# Reading a Nanobody Interface with a DUF493 Protein

The starting design is a 119-residue nanobody (VHH) that lays its CDR3 loop against a bacterial DUF493 domain-containing protein. Every structure and outcome here is computed, and none is measured.

Target sequence: MTMAASKNQKPTIEYPCPWAFKVIGREEAAVCRAIDQCLADCLADGADGAGGGAERGARITVGRTSSGGKYVSVNLELRVDSEQERNALFQALANRPEVRIVI

Starting design: QVQLVESGGGLVQPGGSLRLSCAASGSGFILDEMGWYRQAPGEQRESVASMTSGGRTDYADSVKGRFTISRDNAKNTVALQMNSLKPEDTAVYYCHASRPLRNFTIEYWGQGTQVTVSS

The predicted pose of the binder on its target:
């Protein structure tokens, strides 16, 4: 990140940085598949055939299903390299029909 | 869907032994890495021992020589034999497993089992 003076400086996030998305939908398998596709679409492939998400250290944690829950929450954590990338991932995830809410 | 269920925790005197077990249900495949983490009150969760499906092990320095991890791939179980227990081993012990995929690693956690080493 380049330090630059300006009249209307906002607080900024320094990139690359770790980021977490909470992805909520009705079915675990469908949500995980949607995440896989979004990572493939938004991140370039890594070295030696690894997906871009793998190069960014992408991890998901799927908790136990509560007995009364109609939704699953999947926590996706990864390194994001820019605000544009973070926002593109957010929009891609939020636009998936399998995904009800992204936080 | 994979669920990890721990058992075998309890109260034991210093110098004693416990054996923790963890069964992975709902998996039609071998999990790449299985192991144990622990968390004492007010502390961060730390790795204790892990084993790959190929049998490679890794232990925290504080437990080497006292704890032994073992796995049964056919039953999708992992166990931790804990000998020569010390008060410092008091913690909630969590079973952990992971499966790497092309774009991400899926991690699974158990609910935890309490181990208390006290006179």
């Amino acid at each position: 990140m380049t330090m630059a003076a300006s009249k209307n400086q906002k607080p900024t996030i320094e990139y690359p940085c770790p980021w977490a998305f909470k992805v909520i939908g009705r079915e675990e398998a469908a949500v995980c598949r949607a995440i896989d596709q979004c990572l493939a679409d938004c991140l370039a492939d890594g070295a030696d055939g690894a997906g871009g998400g793998a190069e960014r250290g992408a991890r998901i944690t799927v908790g136990r299903t509560s007995s009364g829950g109609k939704y699953v929450s999947v926590n996706l954590e990864l390194r994001v390299d820019s605000e544009q990338e973070r926002n593109a991932l957010f929009q891609a995830l939020a636009n998936r029909p399998e995904v009800r809410i992204v936080i | 869907q994979v669920q990890l269920v721990e058992s075998g925790g309890g109260l034991v005197q210093p110098g004693g032994s416990l054996r923790l077990s963890c069964a992975a249900s709902g998996s039609g495949f071998i999990l790449d890495e299985m192991g144990w983490y622990r968390q004492a009150p007010g502390e961060q969760r730390e790795s204790v021992a892990s084993m790959t499906s190929g049998g490679r092990t890794d232990y925290a320095d504080s437990v080497k020589g006292r704890f032994t991890i073992s796995r049964d791939n056919a039953k999708n179980t992992v166990a931790l034999q804990m000998n020569s227990l010390k008060p410092e081993d008091t913690a909630v012990y969590y079973c952990h497993a992971s499966r790497p995929l092309r774009n991400f690693t899926i991690e699974y956690w158990g609910q935890g089992t309490q181990v208390t080493v006290s006179s």

Numbering is sequential along each chain and follows no antibody scheme. Binder Thr105 and Glu107 form backbone hydrogen bonds along target Ala58 to Ile60, and Glu107 makes a salt bridge with target Arg59. Binder Phe104 lies between this strand and the target helix bearing Asp36, while binder Arg102 and Asn103 reach a glycine-rich stretch around target Gly51.

Each design makes replacements in the binder's best version so far, called the template.

## 1. F104L+E107D

Q: Phe104 touches target Cys32, Ile35, Asp36, Leu39, Ala58 and Ile60, and Glu107 pairs with target Arg59. Is predicted binding worse or better with F104L+E107D?

A: Far better, and this becomes the template. Leu104 keeps all those contacts except Cys32, Asp107 keeps the salt bridge, and binder Leu101 now meets target Asp36. Smaller side chains may seat the loop more comfortably, though neither replacement can be credited alone.

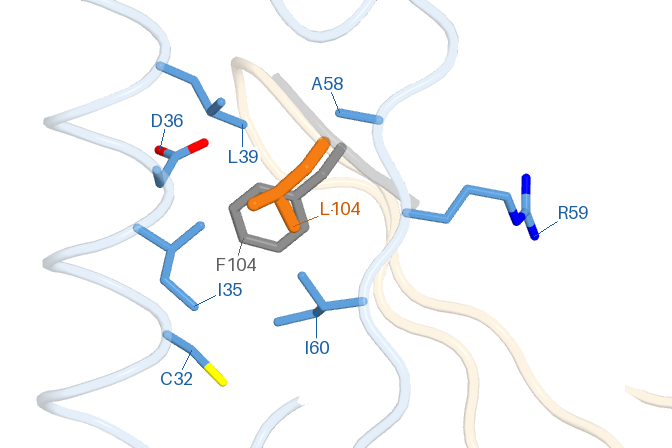
F104L near target Ile35, Leu39 and Ile60, with the old side chain gray, the new one orange and target residues blue. The close-ups each come from a single predicted structure, whose polar contacts are dashed; the text counts only contacts that most of the models share.

## 2. T105V+I106L

Q: Thr105 lies against target Arg59, and Ile106 against target Cys32 and Ile60. Where does T105V+I106L belong: predicted stronger binder, weaker binder, or no change?

A: A much weaker predicted binder. Both positions keep their partners, so the contacts do not explain the drop. Threonine's hydroxyl or isoleucine's strand-favoring branched shape may matter.

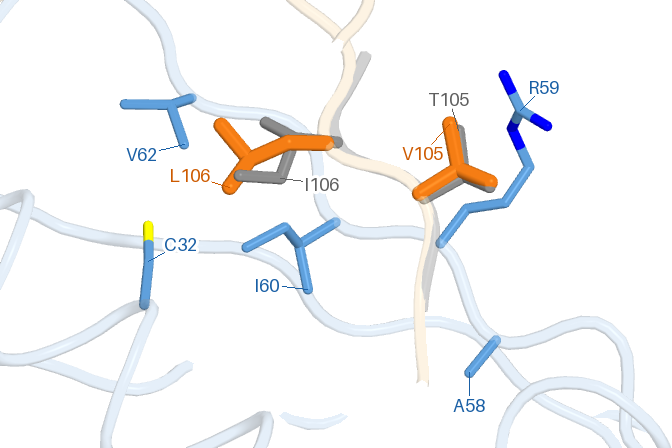
T105V+I106L beside target Cys32, Arg59 and Ile60.

## 3. N103K

Q: Asn103 hydrogen-bonds with target Asp36 and Ala54 and touches Leu39 and Ala40. Does N103K make the modelled binder less sticky?

A: Yes, it is predicted to be less sticky. Lys103 gains a salt bridge with target Asp45 but loses the bonds to the backbones of Asp36 and Ala54. Reaching for that charge may pull the loop out of position.

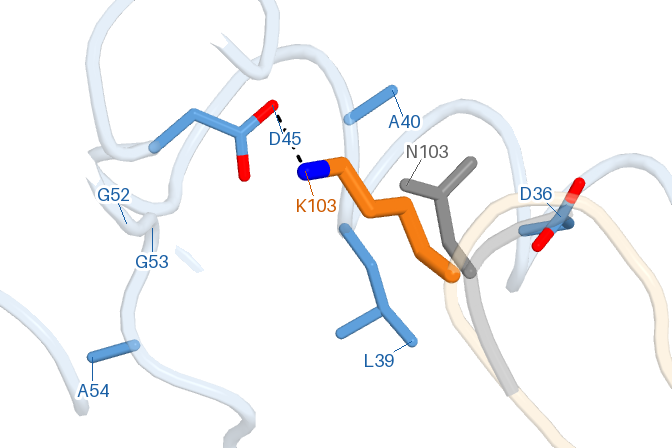
N103K with target Asp36, Asp45 and Ala54.

## 4. N103R+I106T+Y108S

Q: Asn103 bonds with target Asp36 and Ala54, Ile106 touches target Cys32 and Ile60, and Tyr108 grazes target Glu28 and Val62. Should I prioritize making N103R+I106T+Y108S?

A: No, predicted binding falls sharply. The binder cannot be placed reliably on the target, so there are no new contacts to interpret, and no single replacement can be blamed.

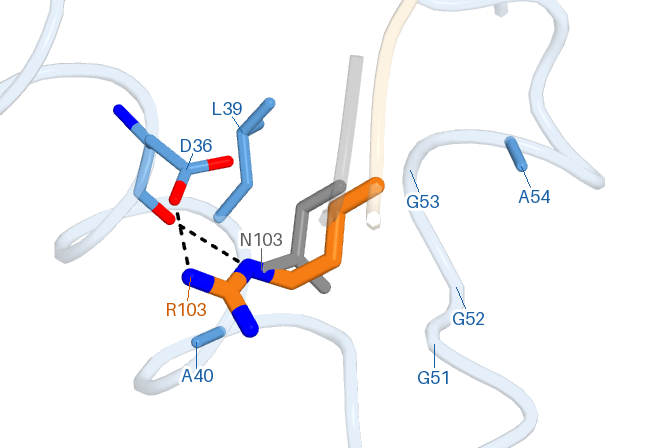
N103R near target Asp36, Leu39 and Ala54.

## 5. I106E

Q: Ile106 rests on target Cys32 and Ile60. Is I106E expected to keep, gain or lose binding?

A: It is expected to lose a great deal. No dependable bound arrangement emerges. A likely reason is that glutamate's charge is costly to bury against these nonpolar residues.

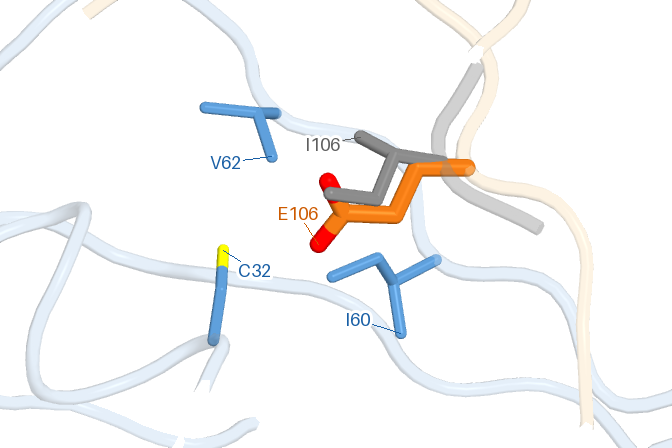
I106E, laid onto the template's pose, with target Cys32, Ile60 and Val62.

## 6. D107G

Q: Asp107 has a salt bridge with target Arg59 and a backbone bond with Ile60. Is computed binding worse or better with D107G?

A: Worse. Gly107 bonds with the backbones of target Ile60 and Val62, but the salt bridge disappears, and binder Asn103 loses contact with target Leu39 and Ala40. Gains elsewhere, including a salt bridge from binder Arg102 to target Asp36, apparently do not compensate.

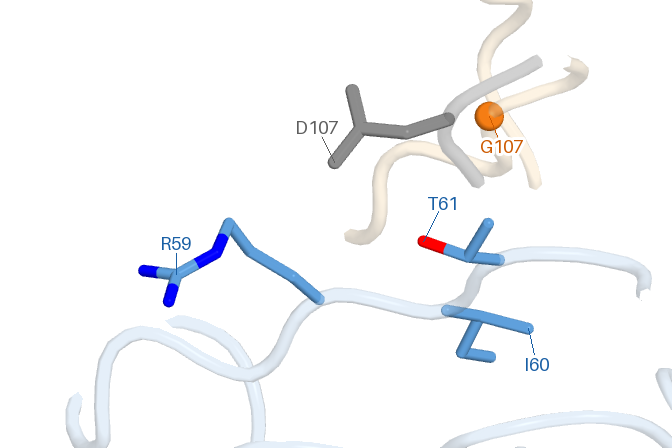
D107G beside target Arg59, Ile60 and Thr61.

## 7. L104V

Q: Leu104 touches target Ile35, Asp36, Leu39, Ala58 and Ile60. Which prediction fits L104V: stronger binder, weaker binder, or no change?

A: A stronger predicted binder, and the new template. Val104 gives up target Ile35, touches Arg59 and hydrogen-bonds to Asp36 through its backbone. A compact, beta-branched side chain may let the loop settle closer while favoring a strand shape.

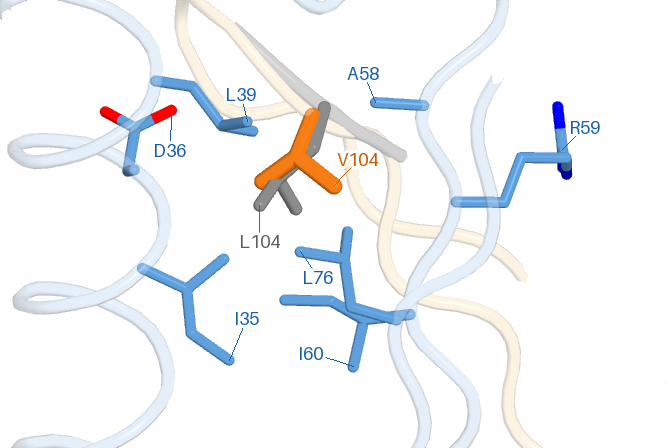
L104V among target Ile35, Asp36, Leu39 and Ile60.

## 8. T105Y+D107E

Q: Thr105 rests on target Arg59, and Asp107 pairs with its charge. With T105Y+D107E, is the binder expected to become less sticky?

A: Yes, less sticky in the prediction. Both interactions persist, and Glu107 adds a backbone bond with target Val62, so the contacts offer no clear cause. Two larger side chains might crowd Arg59.

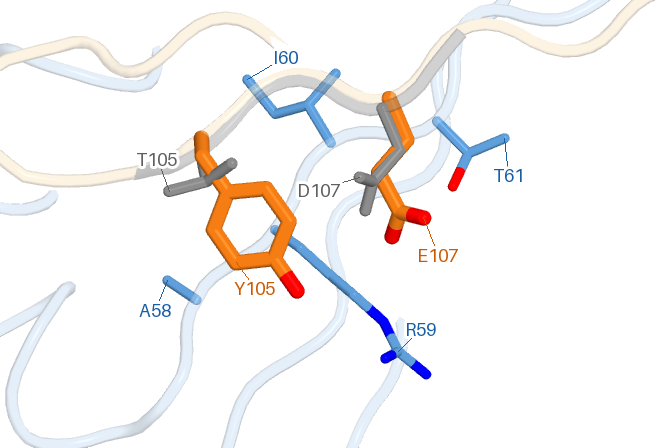
T105Y+D107E along target Ala58 to Thr61.

## 9. L31F+P100A+N103H

Q: Binder Leu31 in CDR1 and Pro100 in CDR3 make no lasting target contact, while Asn103 meets target Asp36, Leu39, Ala40 and Ala54. Does L31F+P100A+N103H deserve priority?

A: Yes, predicted binding rises, and this becomes the template. His103 keeps those partners, touches target Gly51 and bonds to the backbone of Gly52. Binder Phe31 and Ala100 still lack steady contacts but could affect loop shape, so the credit stays with the set.

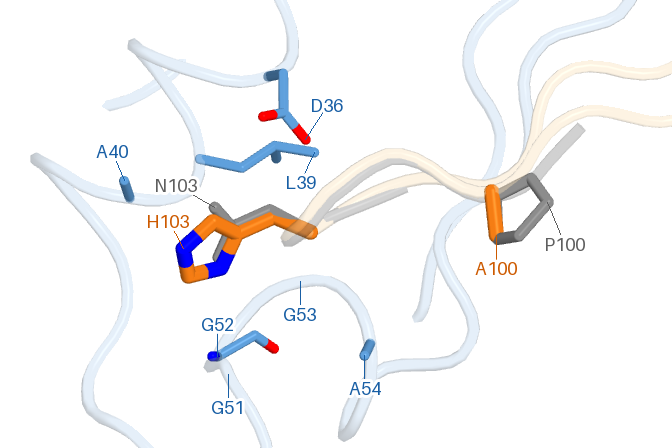
P100A+N103H with target Asp36, Gly51, Gly52 and Ala54.

## 10. V104I

Q: Val104 nestles against target Asp36, Leu39, Ala58, Arg59 and Ile60. Would you expect V104I to keep, gain or lose binding?

A: It is predicted to lose binding. Ile104 reaches target Ile35 but leaves Ala58 and Arg59. Isoleucine is also beta-branched, so its extra bulk is the likely problem, consistent with valine outperforming leucine.

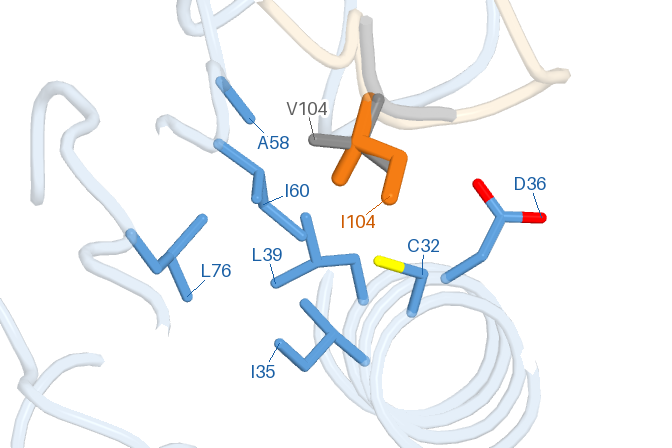
V104I among target Ile35, Leu39, Ala58 and Ile60.

## 11. L101N

Q: Leu101 leans on target Asp36. Is modelled binding worse or better with L101N?

A: Worse. Asn101 still touches Asp36, leaving the result unexplained by contacts. Leucine may cover the helix surface better, whereas asparagine must shed water without gaining a hydrogen bond to the target.

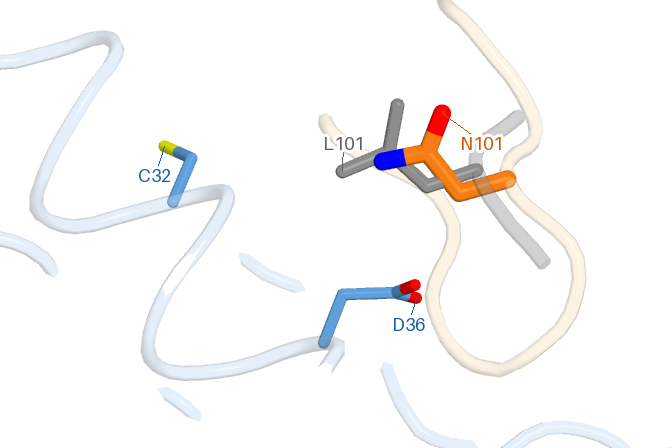
L101N beside target Cys32 and Asp36.

## 12. D107N

Q: Asp107 pairs with target Arg59 and, in this template, bonds with the backbones of Ile60 and Val62. How would you sort D107N: predicted stronger, weaker, or unchanged?

A: Predicted to be far weaker, with no trustworthy placement on the target. Asparagine is similar in size but neutral, which points to the negative charge as important. Glycine cost less in an earlier template, so charge may not be the whole explanation.

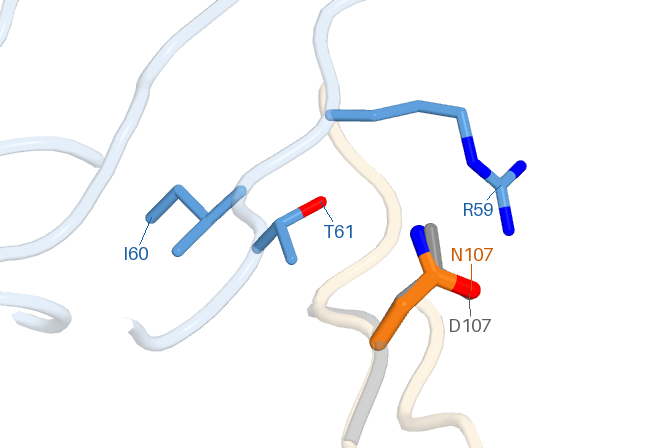
D107N, laid onto the template's pose, with target Arg59, Ile60 and Thr61.

## 13. H103S

Q: His103 contacts target Asp36, Leu39, Ala40, Gly51, Gly52 and Ala54. Is the H103S binder predicted to be less sticky?

A: No, it is modelled as about equally sticky, and the template keeps His103. Ser103 loses target Ala40, Gly51 and Gly52, but its backbone still bonds with Asp36 and Ala54. Those bonds may matter more than the ring's extra contacts.

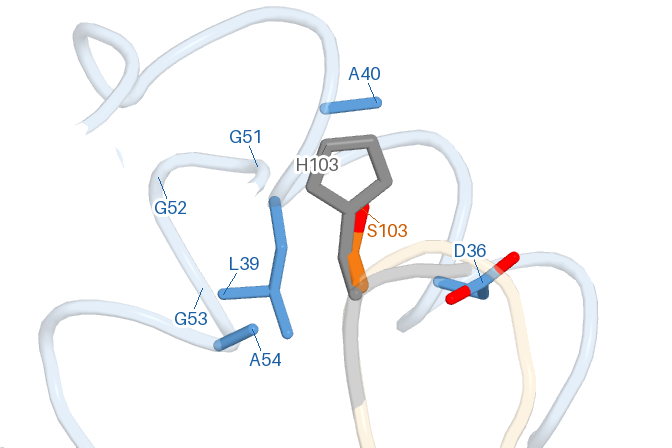
H103S with target Asp36, Leu39, Gly51 and Ala54.

## 14. Y108S

Q: Tyr108 now lies against target Val62. Should Y108S be a priority when choosing binders to make?

A: No, computed binding falls. Ser108 only brushes Val62, although binder Ile106 picks up contact with it. The aromatic ring probably covers this nonpolar spot in a way serine cannot.

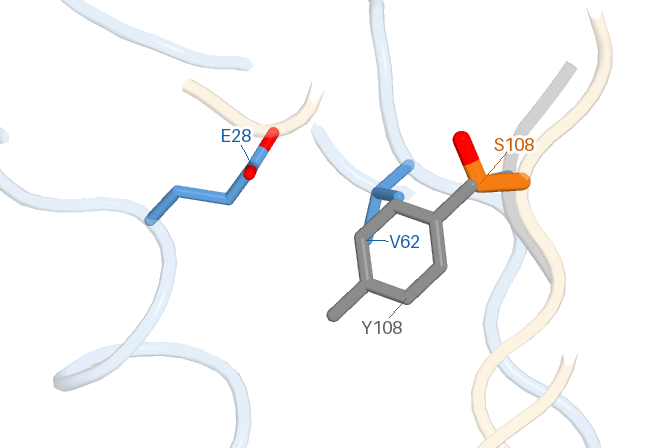
Y108S near target Glu28 and Val62.

## 15. R102T

Q: Arg102 hydrogen-bonds to target Asp36 through its backbone. Is R102T predicted to keep, gain or lose binding?

A: It is expected to keep about the same binding, and Arg102 stays in the template. Thr102 only skims target Asp36 and Ala50, and binder His103 loses contact with target Gly51. The arginine side chain appears to contribute little here.

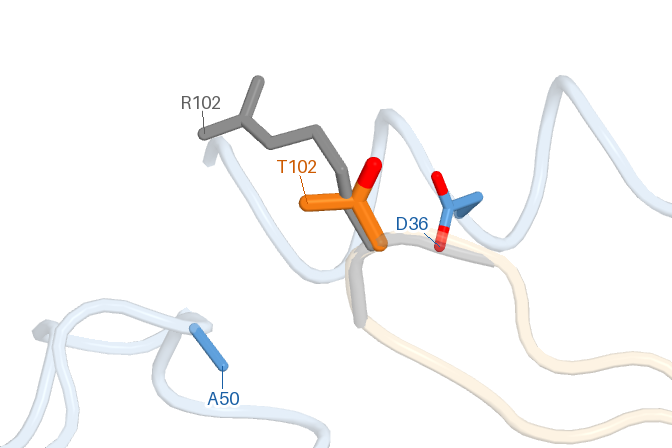
R102T near target Asp36 and Ala50.

## 16. V104L+D107R

Q: Val104 sits between target Leu39 and Ile60, and Asp107 pairs with target Arg59. Is predicted binding worse or better with V104L+D107R?

A: Far worse, and the binder's position becomes uncertain. Arg107 would probably repel target Arg59, and leucine has already trailed valine at 104. Their separate shares are unknown.

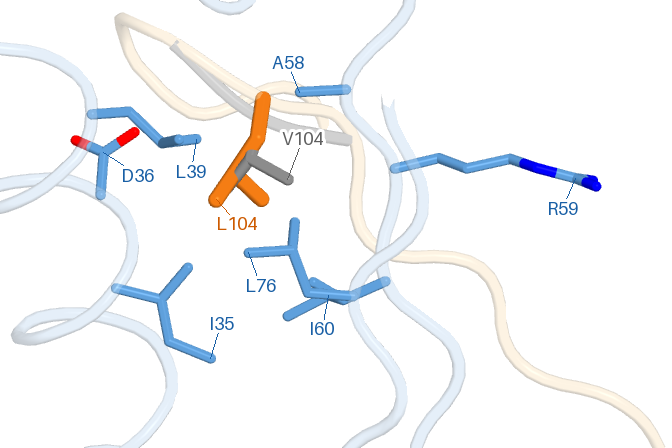
V104L among target Ile35, Leu39, Arg59 and Ile60.

## 17. T105Y+D107V+Y108M

Q: Thr105 and Asp107 meet target Arg59, and Tyr108 covers target Val62. Which bin suits T105Y+D107V+Y108M: predicted stronger binder, weaker binder, or no change?

A: A much weaker predicted binder. The strand's backbone bonds survive and Met108 touches Val62, but Val107 cannot form the salt bridge. Binder Phe29 gains contact with target Ala29 and Cys32, while binder Val2 loses its bond to target Glu28. The missing charge is a plausible cause, though this design does not isolate it.

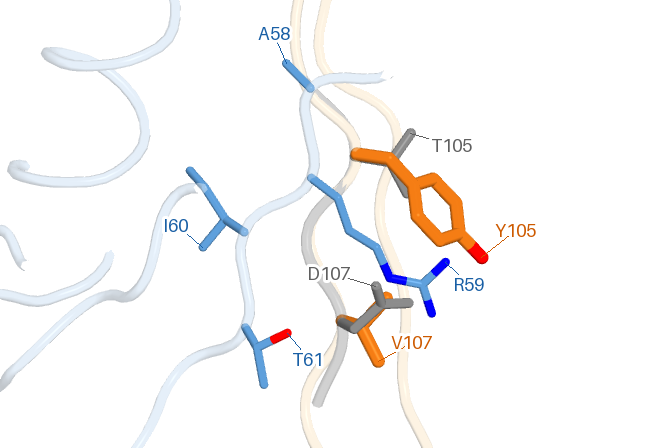
T105Y+D107V along target Ala58 to Thr61.

## The best design and what this target wants

Design 9 is the best overall, carrying L31F+P100A+N103H+F104V+E107D relative to the start. It is predicted to bind far better than the starting design, and its interface is modelled with confidence.

Final sequence: QVQLVESGGGLVQPGGSLRLSCAASGSGFIFDEMGWYRQAPGEQRESVASMTSGGRTDYADSVKGRFTISRDNAKNTVALQMNSLKPEDTAVYYCHASRALRHVTIDYWGQGTQVTVSS

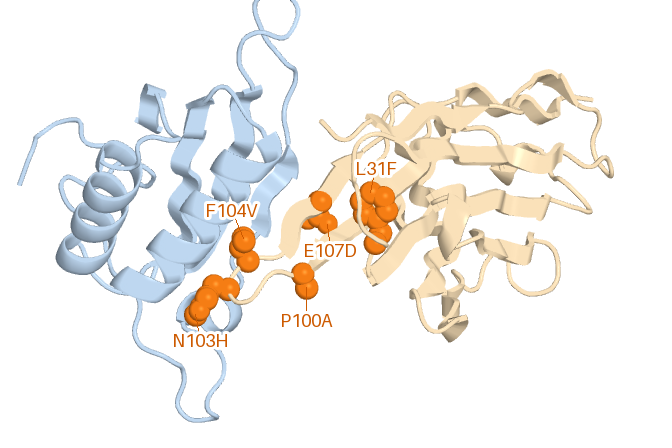
The whole final complex, with the target pale blue, the binder pale orange and side chains that differ from the start as orange spheres.

The predictions favor a CDR3 whose backbone pairs with target Ala58, Ile60 and Val62 through binder positions 105 and 107, and bonds to target Asp36 through positions 102 to 104. Among side chains, they most clearly favor compact, nonpolar valine at 104 and negatively charged aspartate at 107, opposite target Arg59. They also favor keeping the hydrophobic cover of binder Leu101, Ile106 and Tyr108. Thr105 is the safer choice, although it is replaced only in combinations. Position 102 accepts arginine or threonine, and 103 accepts histidine or serine.

The predictions argue against extra bulk at 104, lysine at 103, a negative charge at 106, small polar residues at 101 or 108, and losing the charge at 107. Added contacts alone are a poor guide, since several designs gain them and are still predicted to bind less well.